Target, glycerophosphoryl diester phosphodiesterase: MKSCYRFILVILLSSCSNMKTITNTPSRDGGFDKQGHRGCRGLMPENTIPAMLHALELNVTTLELDVVITKDKQVVLSHEPFFNHEIATKPDGALVTEAEEKSLNIFHMPYDEVKRFDVGLRPHPRFPQQQKNAAYKPLLRDLFDSIAVYLQSHKRPQPYFNIETKCLPVTDDIFHPKPEEFVELLMAVIREKKMEQWVIIQSFDFRTLQYLHQHYPNIKTAMLIEDDDQRGIEKQIESLGFMPTIYSPHYSLVNKQLISYCHQRKIKVIPWTVNTKEEIEQLKTMGVDGIISDYPNLF

Starting minibinder: DEEERRRLARRYKRELKRELRAYKRSGYKDKKPLWRSVFKYLVVFIDSDGDDDDEDVKEAEKVLEKFERKWYR

Co-folded model of the target and the binder:
């Protein structure tokens, strides 16, 4: 860890540029950050390798995704720590119901059981354009491997990965480990694949970001803010306890004052989830640094 | 084990009802213990014995609606 600080200082000194600090948001070309939400949930089954590959074909600069932890401590892509009734089919072919979904708790399943659920064939009631393909929830390590193979065979630049730790204080030890273990399991995969410079870790639960700041200070962080958070950005940053790389609010909270406040502090603004061309263009005109969308074809 | 799951479901349902009463007595001030008790129950939930119609369970689940919008949607 201390050698990472020396490496960072050498890089900053050799660059001698505020542009390096300002461009801490990962973007291959230093421009607008096009982030595919769970890959491209409007077009493909969310948080799956096919969705990530399709997003790359649409020229996203960042793949946005969510991770949870299995019983055998594997890092797997999933927005919920259970099998969501809108996307999941049980191994026996029955559709997951709303009543049972939370009992299908990924934290209590070994990955061999998790991968037997289909999450790509079921029609999604909210995304009628989504293509249906048989798919399972992938391991993060297998996603990194699949993307690396794809980039080499297609001669494409390395994307960034914006990874959400799906935890909350109220569900500690119910749906996920406590933040320290969660982050260590996640970082073990990131370090195994040597992806540290290509990841951003985002969270609504600031505890994972605080742990990262203390123990993995080179990892870029994004604070996620819901539309009903009434604290205001000053209290939110005070609660976090350090300056994040990215401020990622619900798009309804964005205005020019917010953007100016963040930019004065070298914080990038990347709102979610923006799904219409009109809203995308309005936010670009306001000066956001990127956008998270279910429809990256609209960028 | 199905027998253990049923035993836990009954235990966690009783805990949920106690936490709902405590939440009401506090003047609706601290939702976290109620939220945890609801999630603990839902993880072991078995669709049997008419649990779908339990009024206290339905009331406790409504307290989660705003939380679930944030977490799961």
């Amino acid at each position: 860890m201390k050698s990472c600080y020396r490496f960072i200082l050498v890089i900053l000194l050799s660059s001698c540029s505020n542009m390096k600090t300002i461009t801490n948001t990962p973007s291959r070309d230093g421009g607008f950050d096009k982030q595919g939400h769970r890959g491209c949930r409007g077009l493909m089954p969310e948080n799956t390798i096919p969705a990530m590959l399709h997003a790359l074909e649409l020229n996203v600069t960042t793949l946005e995704l969510d991770v949870v932890i299995t019983k055998d401590k594997q890092v797997v892509l999933s927005h919920e720590p259970f099998f969501n009734h809108e996307i999941a089919t049980k191994p026996d072919g029955a559709l997951v119901t709303e009543a049972e979904e939370k009992s299908l708790n990924i934290f209590h399943m070994p990955y061999d059981e998790v991968k037997r659920f289909d999450v790509g064939l079921r029609p999604h009631p909210r995304f009628p354009q989504q293509q249906k393909n048989a798919a399972y929830k992938p391991l993060l390590r297998d996603l990194f491997d699949s993307i690396a193979v794809y980039l080499q065979s297609h001669k494409r630049p390395q994307p960034y990965f914006n990874i959400e730790t799906k935890c909350l204080p109220v569900t500690d030890d119910i749906f996920h480990p406590k933040p320290e273990e969660f982050v260590e399991l996640l970082m073990a995969v990131i370090r195994e694949k040597k992806m540290e410079q290509w990841v951003i870790i985002q969270s609504f639960d600031f505890r994972t970001l605080q742990y990262l700041h203390q123990h993995y200070p080179n990892i870029k962080t994004a604070m996620l803010i819901e539309d009903d958070d009434q604290r205001g950005i000053e209290k939110q940053i005070e609660s976090l306890g350090f300056m994040p790389t990215i401020y990622s609010p619900h798009y309804s909270l964005v205005n020019k004052q917010l953007i100016s406040y963040c930019h004065q502090r070298k914080i990038k603004v990347i709102p979610w989830t923006v799904n219409t061309k009109e809203e995308i263009e309005q936010l670009k005109t306001m000066g956001v640094d990127g956008i998270i969308s279910d429809y990256p074809n609209l960028f | 084990d199905e027998e253990e799951r049923r035993r836990l479901a009954r235990r966690y349902k009783r805990e949920l009802k106690r936490e709902l009463r405590a939440y009401k007595r506090s003047g609706y001030k601290d939702k976290k213990p109620l939220w945890r008790s609801v999630f603990k129950y839902l993880v072991v939930f078995i669709d049997s014995d008419g649990d779908d119609d339990d009024e206290d369970v339905k009331e406790a689940e409504k307290v989660l609606e705003k939380f679930e919008r944030k977490w799961y949607r």

All structures and binding outcomes here are computed predictions, not experimental measurements.

## Round 1: positions 36, 42 and 68

Binder arginine 36 is changed to lysine, leucine 42 to phenylalanine and glutamate 68 to phenylalanine. In silico, affinity falls far below that of the starting design, which remains the current lead. Originally, Arg36 in helix 2 hydrogen-bonds to the backbone of target Val170 and Asp172, while Leu42 (helix 2) packs against target Lys102 and Glu68 (helix 4) forms a salt bridge with it. The variant cannot be placed reliably, and no single substitution can be blamed.

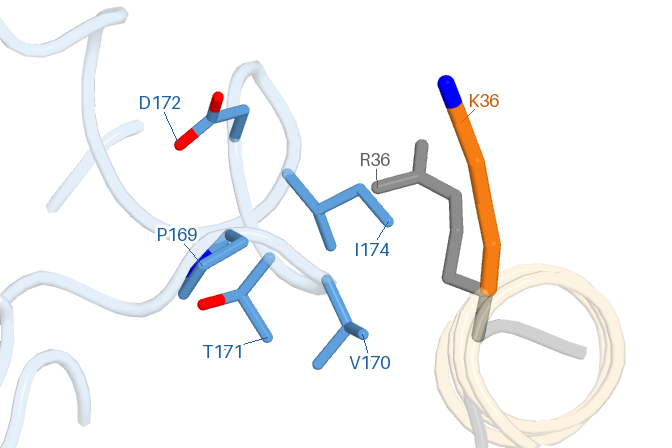
Arginine 36 (gray, old) to lysine (orange, new), with target Val170, Asp172 and Ile174 (blue). Only one of the repeated predictions is pictured each time, with dashes for its possible hydrogen bonds; the text follows the consensus of the predictions, so the two can differ.

## Round 2: position 39

Changing phenylalanine 39 to glutamate is predicted to be strongly destabilizing for binding. Phe39, in helix 2, rests against target Lys102, Thr171, Ile174 and Phe175. A carboxylate probably suits this largely nonpolar patch poorly, and no dependable complex emerges.

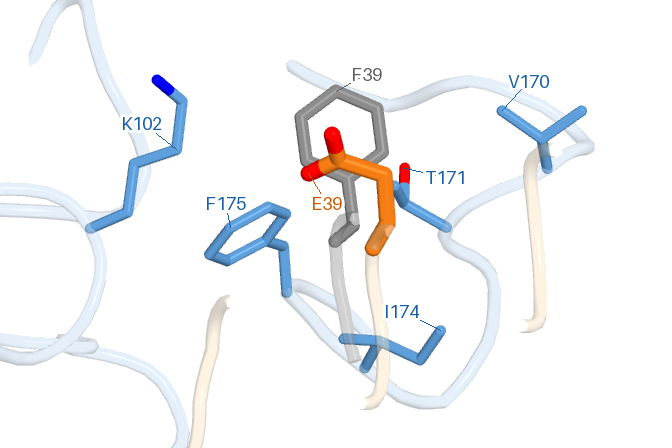
Phenylalanine 39 to glutamate, with target Thr171, Ile174 and Phe175.

## Round 3: position 71

With tryptophan 71 changed to phenylalanine, modelled binding appears diminished. Trp71, in helix 4, lies against target Pro81 and Leu168, whereas phenylalanine only grazes target His79. The smaller ring seems unable to span the same surface.

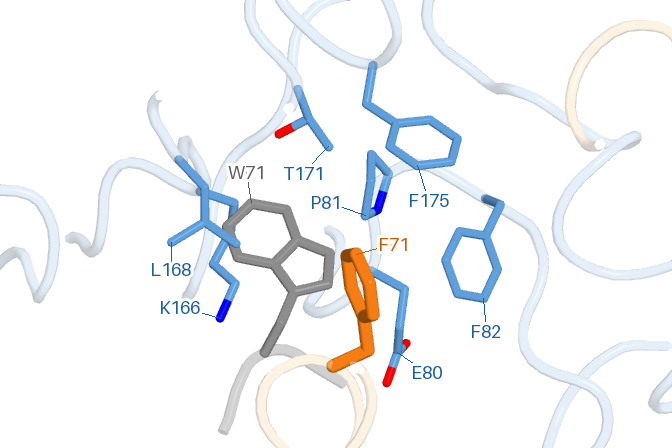
Tryptophan 71 to phenylalanine, with target Pro81, Leu168 and Phe175.

## Round 4: positions 66 and 70

Should lysine 66 be changed to aspartate and lysine 70 to arginine, recognition is expected to deteriorate sharply. In helix 4, Lys66 has no persistent partner, while Lys70 leans on target Glu226. The variant's placement is uncertain, and since arginine preserves the charge at 70, these contacts do not explain the loss.

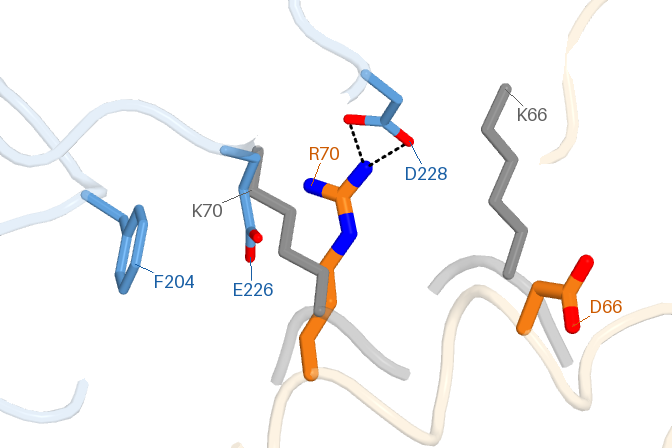
Lysine 70 to arginine and lysine 66 to aspartate, with target Phe204, Glu226 and Asp228.

## Round 5: positions 45, 66 and 70

This round changes phenylalanine 45 to tryptophan, lysine 66 to alanine and lysine 70 to tyrosine. Computed affinity declines steeply relative to the current lead, with no well-defined binding mode. Phe45, in a loop, only brushes target Ala99 and Ser103. Removing two lysines, one beside target Glu226, may weaken electrostatic attraction, but the bulkier tryptophan could also contribute.

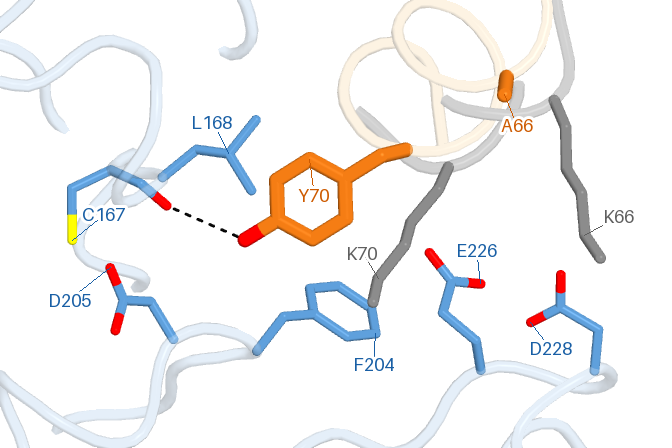
Lysine 70 to tyrosine and lysine 66 to alanine, with target Phe204, Glu226 and Asp228.

## Round 6: positions 67 and 72

For phenylalanine 67 to methionine with tyrosine 72 to histidine, the predicted verdict is severe destabilization of binding. From helix 4, Phe67 covers target Leu168 and Val170, and Tyr72 meets target Glu80, Pro81 and Phe82. Reduced aromatic packing at either site might explain why the variant does not dock convincingly.

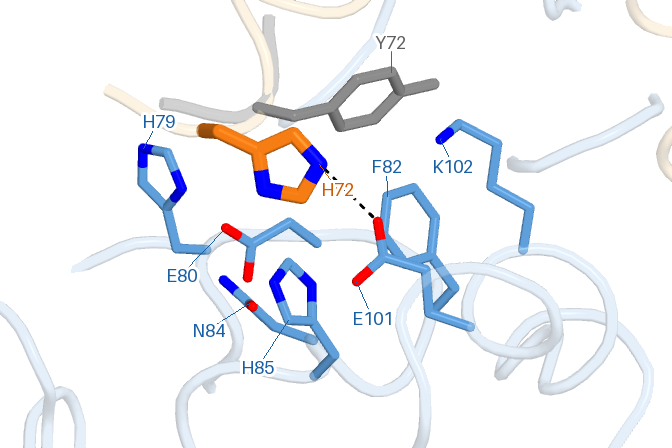
Tyrosine 72 to histidine, with target His79, Glu80 and Phe82.

## Round 7: position 35

With tryptophan 35 changed to valine, predicted binding appears enhanced, and the variant becomes the current lead. Both side chains reach from helix 2 to target Val170, so the contacts leave the gain unexplained. A small nonpolar group seems sufficient here.

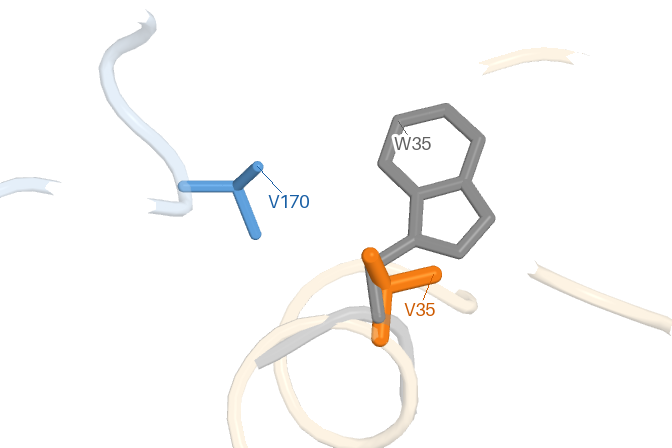
Tryptophan 35 to valine, with target Val170.

## Round 8: position 36

If arginine 36 is changed to glutamate, recognition is predicted to deteriorate greatly. Arg36 lies along target Ile174 while hydrogen-bonding to the backbone of target Val170 and Asp172. Glutamate cannot donate such bonds and may be repelled by Asp172, consistent with the lack of a credible bound arrangement.

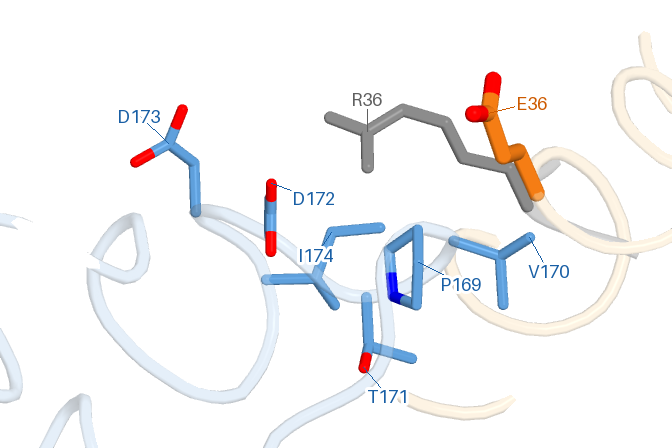
Arginine 36 to glutamate, with target Val170, Asp172 and Asp173.

## Round 9: positions 36, 43 and 46

Arginine 36 to glutamate is combined with valine 43 to lysine and isoleucine 46 to glutamate. In silico, affinity drops far below the current lead's, and the complex is unresolved. Val43 (helix 2) contacts target Asn105 and Phe175, while Ile46 (loop) skims target Ser103. The substitution at 36 is already damaging alone, so little can be inferred about the other two.

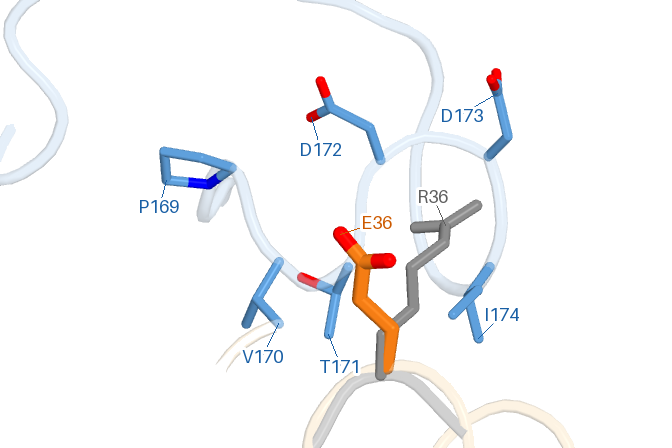
Arginine 36 to glutamate, superimposed on the earlier design's pose, with target Val170, Asp172 and Ile174.

## Round 10: position 36

Changing arginine 36 to leucine is computed to be highly destabilizing for binding. Leucine could offer nonpolar surface to target Ile174 but no side-chain hydrogen bonds, and no trustworthy pose results. Together with round 8, this suggests that arginine's bonds to the target backbone matter, beyond simply avoiding a negative charge.

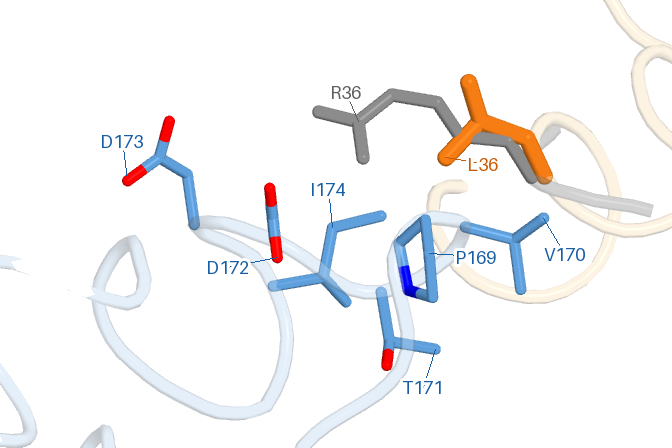
Arginine 36 to leucine, with target Val170, Asp172 and Ile174.

## Round 11: positions 39 and 67

With phenylalanine 39 changed to isoleucine and phenylalanine 67 to tyrosine, modelled binding appears stronger, and both are carried forward. Ile39 keeps the contacts with target Thr171, Ile174 and Phe175 but gives up Lys102, preserving the nonpolar character that glutamate lacks. Tyr67 stays against target Val170, and binder Lys70 gains a salt bridge to target Asp228. The two substitutions' contributions cannot be separated.

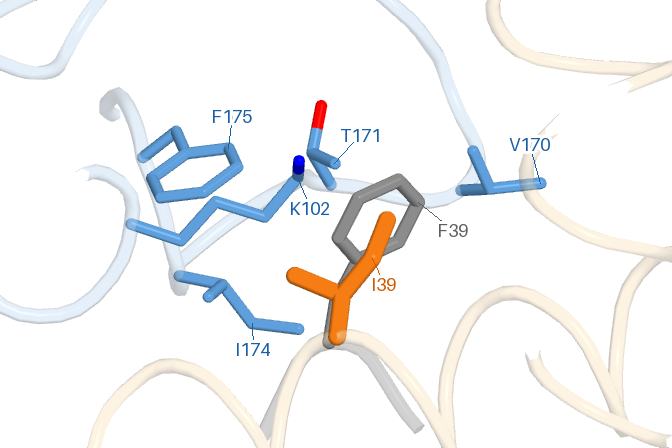
Phenylalanine 39 to isoleucine, with target Thr171, Ile174 and Phe175.

## Round 12: positions 65, 72 and 73

Should glutamate 65 be changed to lysine, tyrosine 72 to arginine and arginine 73 to phenylalanine, recognition is expected to improve. All three enter the current lead. Position 65 in helix 4, previously unengaged, now forms a salt bridge with target Glu98. Position 72 leaves target Glu80 and Phe82, makes a backbone hydrogen bond with target Arg38 and rests against target Arg126, despite their like charges.

At the binder's terminus, Arg73 pairs with target Asp227 and touches Trp272. Phe73 instead nestles among target His37, Glu164, Gln202, Phe204, Leu224, Trp272 and Ile292, with backbone hydrogen bonds to His37, Arg38 and His79. Filling this partly aromatic pocket plausibly helps, although the round does not isolate it.

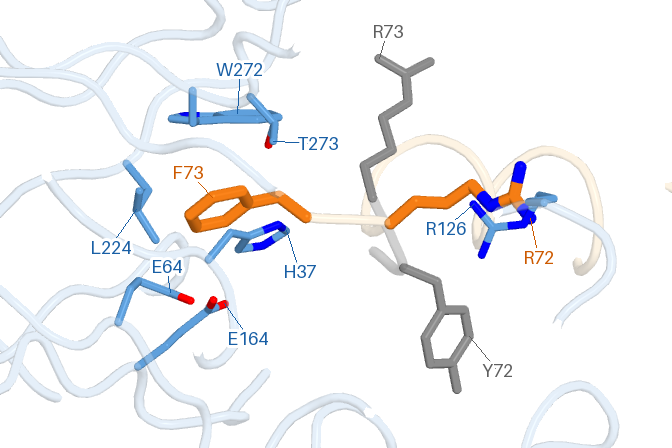
Arginine 73 to phenylalanine and tyrosine 72 to arginine, with target His37, Arg126, Leu224 and Trp272.

## Round 13: position 43

Valine 43 is changed to lysine alone, and computed affinity declines sharply from the current lead. Val43 sits against target Phe175, where a long, charged side chain is probably hard to accommodate. The variant finds no reliable orientation.

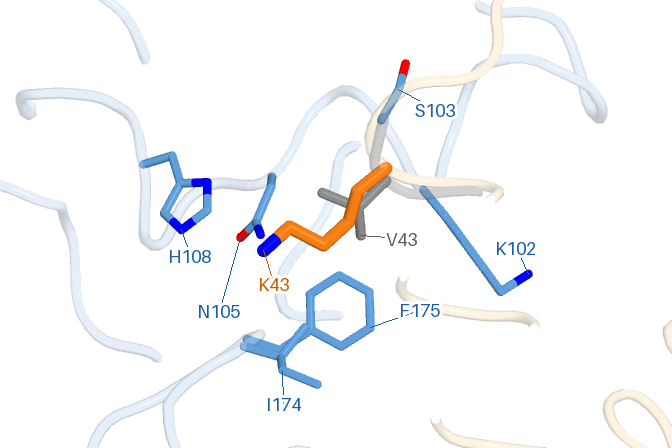
Valine 43 to lysine, with target Lys102, Asn105 and Phe175.

## Round 14: positions 43 and 73

For valine 43 to alanine with phenylalanine 73 to arginine, the prediction is a large destabilization of binding. Ala43 retains only glancing contact with target Phe175 and nearby residues. Arg73 forms salt bridges with target Glu226 and Asp227 and still touches Phe204 and Trp272, but loses the rest of the pocket. Binder Arg72 also disengages from target Arg38 and Arg126. The salt bridges apparently cannot offset packing lost at one or both sites.

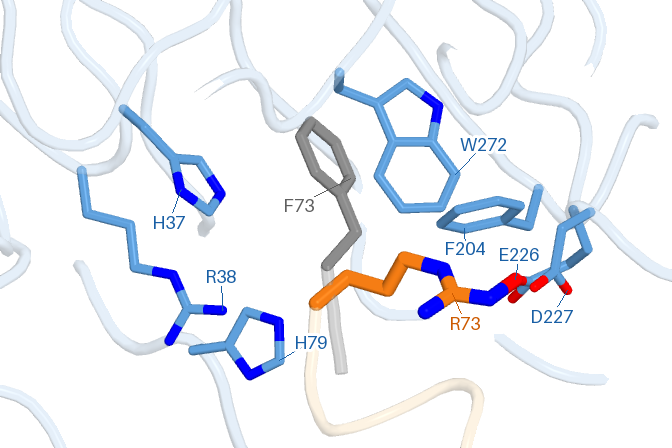
Phenylalanine 73 to arginine, with target Phe204, Glu226, Asp227 and Trp272.

## Round 15: position 45

With phenylalanine 45 changed to arginine, predicted binding appears enhanced, and the substitution is kept. Phe45 scarcely reaches target Ser103, whereas Arg45 hydrogen-bonds to the backbone of target Ala99. A long hydrogen-bond donor likely serves this loop better than a little-used ring, even though binder Arg72 stops packing against target Arg126.

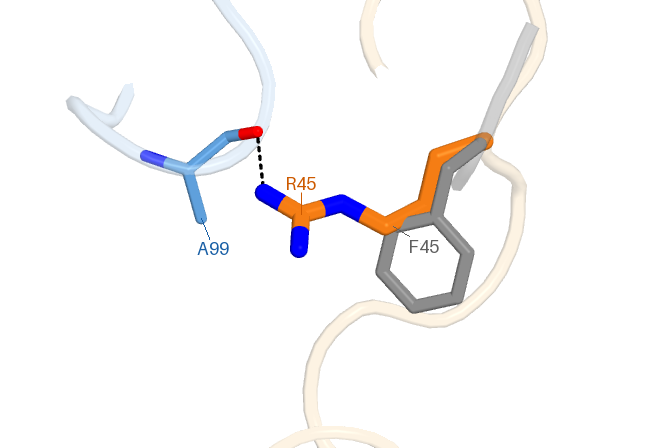
Phenylalanine 45 to arginine, with target Ala99.

## Round 16: positions 32, 68 and 71

If lysine 32 is changed to leucine, glutamate 68 to tryptophan and tryptophan 71 to glutamine, recognition is predicted to continue essentially unaltered, so the current lead stands. Leu32, in helix 2, firms up a marginal contact with target Val170. Trp68 trades the salt bridge to target Lys102 for packing against Phe82 and Phe175. Gln71 keeps the backbone hydrogen bond with target His79 but loses Leu168 and Phe175, while binder Tyr67 picks up Leu168. These gains and losses may cancel.

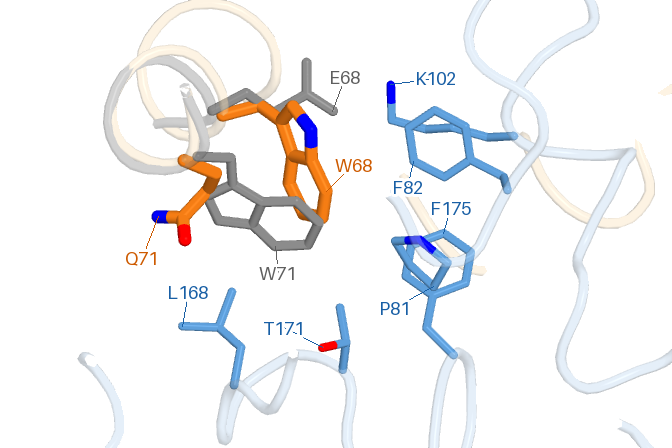
Tryptophan 71 to glutamine and glutamate 68 to tryptophan, with target Phe82, Lys102, Leu168 and Phe175.

## Final design and target preferences

The round 15 variant is the best overall, with predicted binding far better than the start. It carries Val35, Ile39, Arg45, Lys65, Tyr67, Arg72 and Phe73.

Final sequence: DEEERRRLARRYKRELKRELRAYKRSGYKDKKPLVRSVIKYLVVRIDSDGDDDDEDVKEAEKVLKKYERKWRF

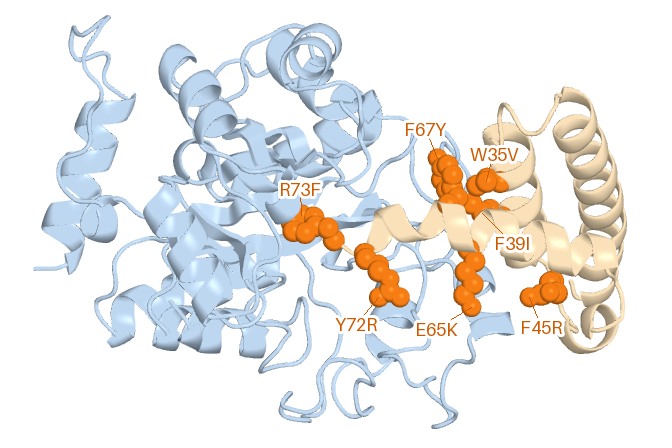
The final complex, with the target pale blue, the binder pale orange and side chains that differ from the start as orange spheres.

In binder helix 2, the predictions favor arginine at 36, bonded to the backbone of target Val170 and Asp172, and compact nonpolar residues at 35, 39 and 43 against target Val170 and Phe175. In the following loop, they favor arginine at 45, reaching target Ala99.

In helix 4 and the terminus, they favor an aromatic ring at 67, tryptophan over phenylalanine at 71 and, as a group, Lys65 opposite target Glu98, Arg72, and Phe73 in the pocket around target Trp272. Binder Glu68 pairs with target Lys102, although it and Trp71 appear replaceable when other residues supply packing.

The predictions argue against glutamate or leucine at 36, glutamate at 39 and lysine at 43. On evidence from combined substitutions only, they also disfavor replacing both Lys66 and Lys70, pairing methionine at 67 with histidine at 72, and shrinking 43 to alanine while returning 73 to arginine.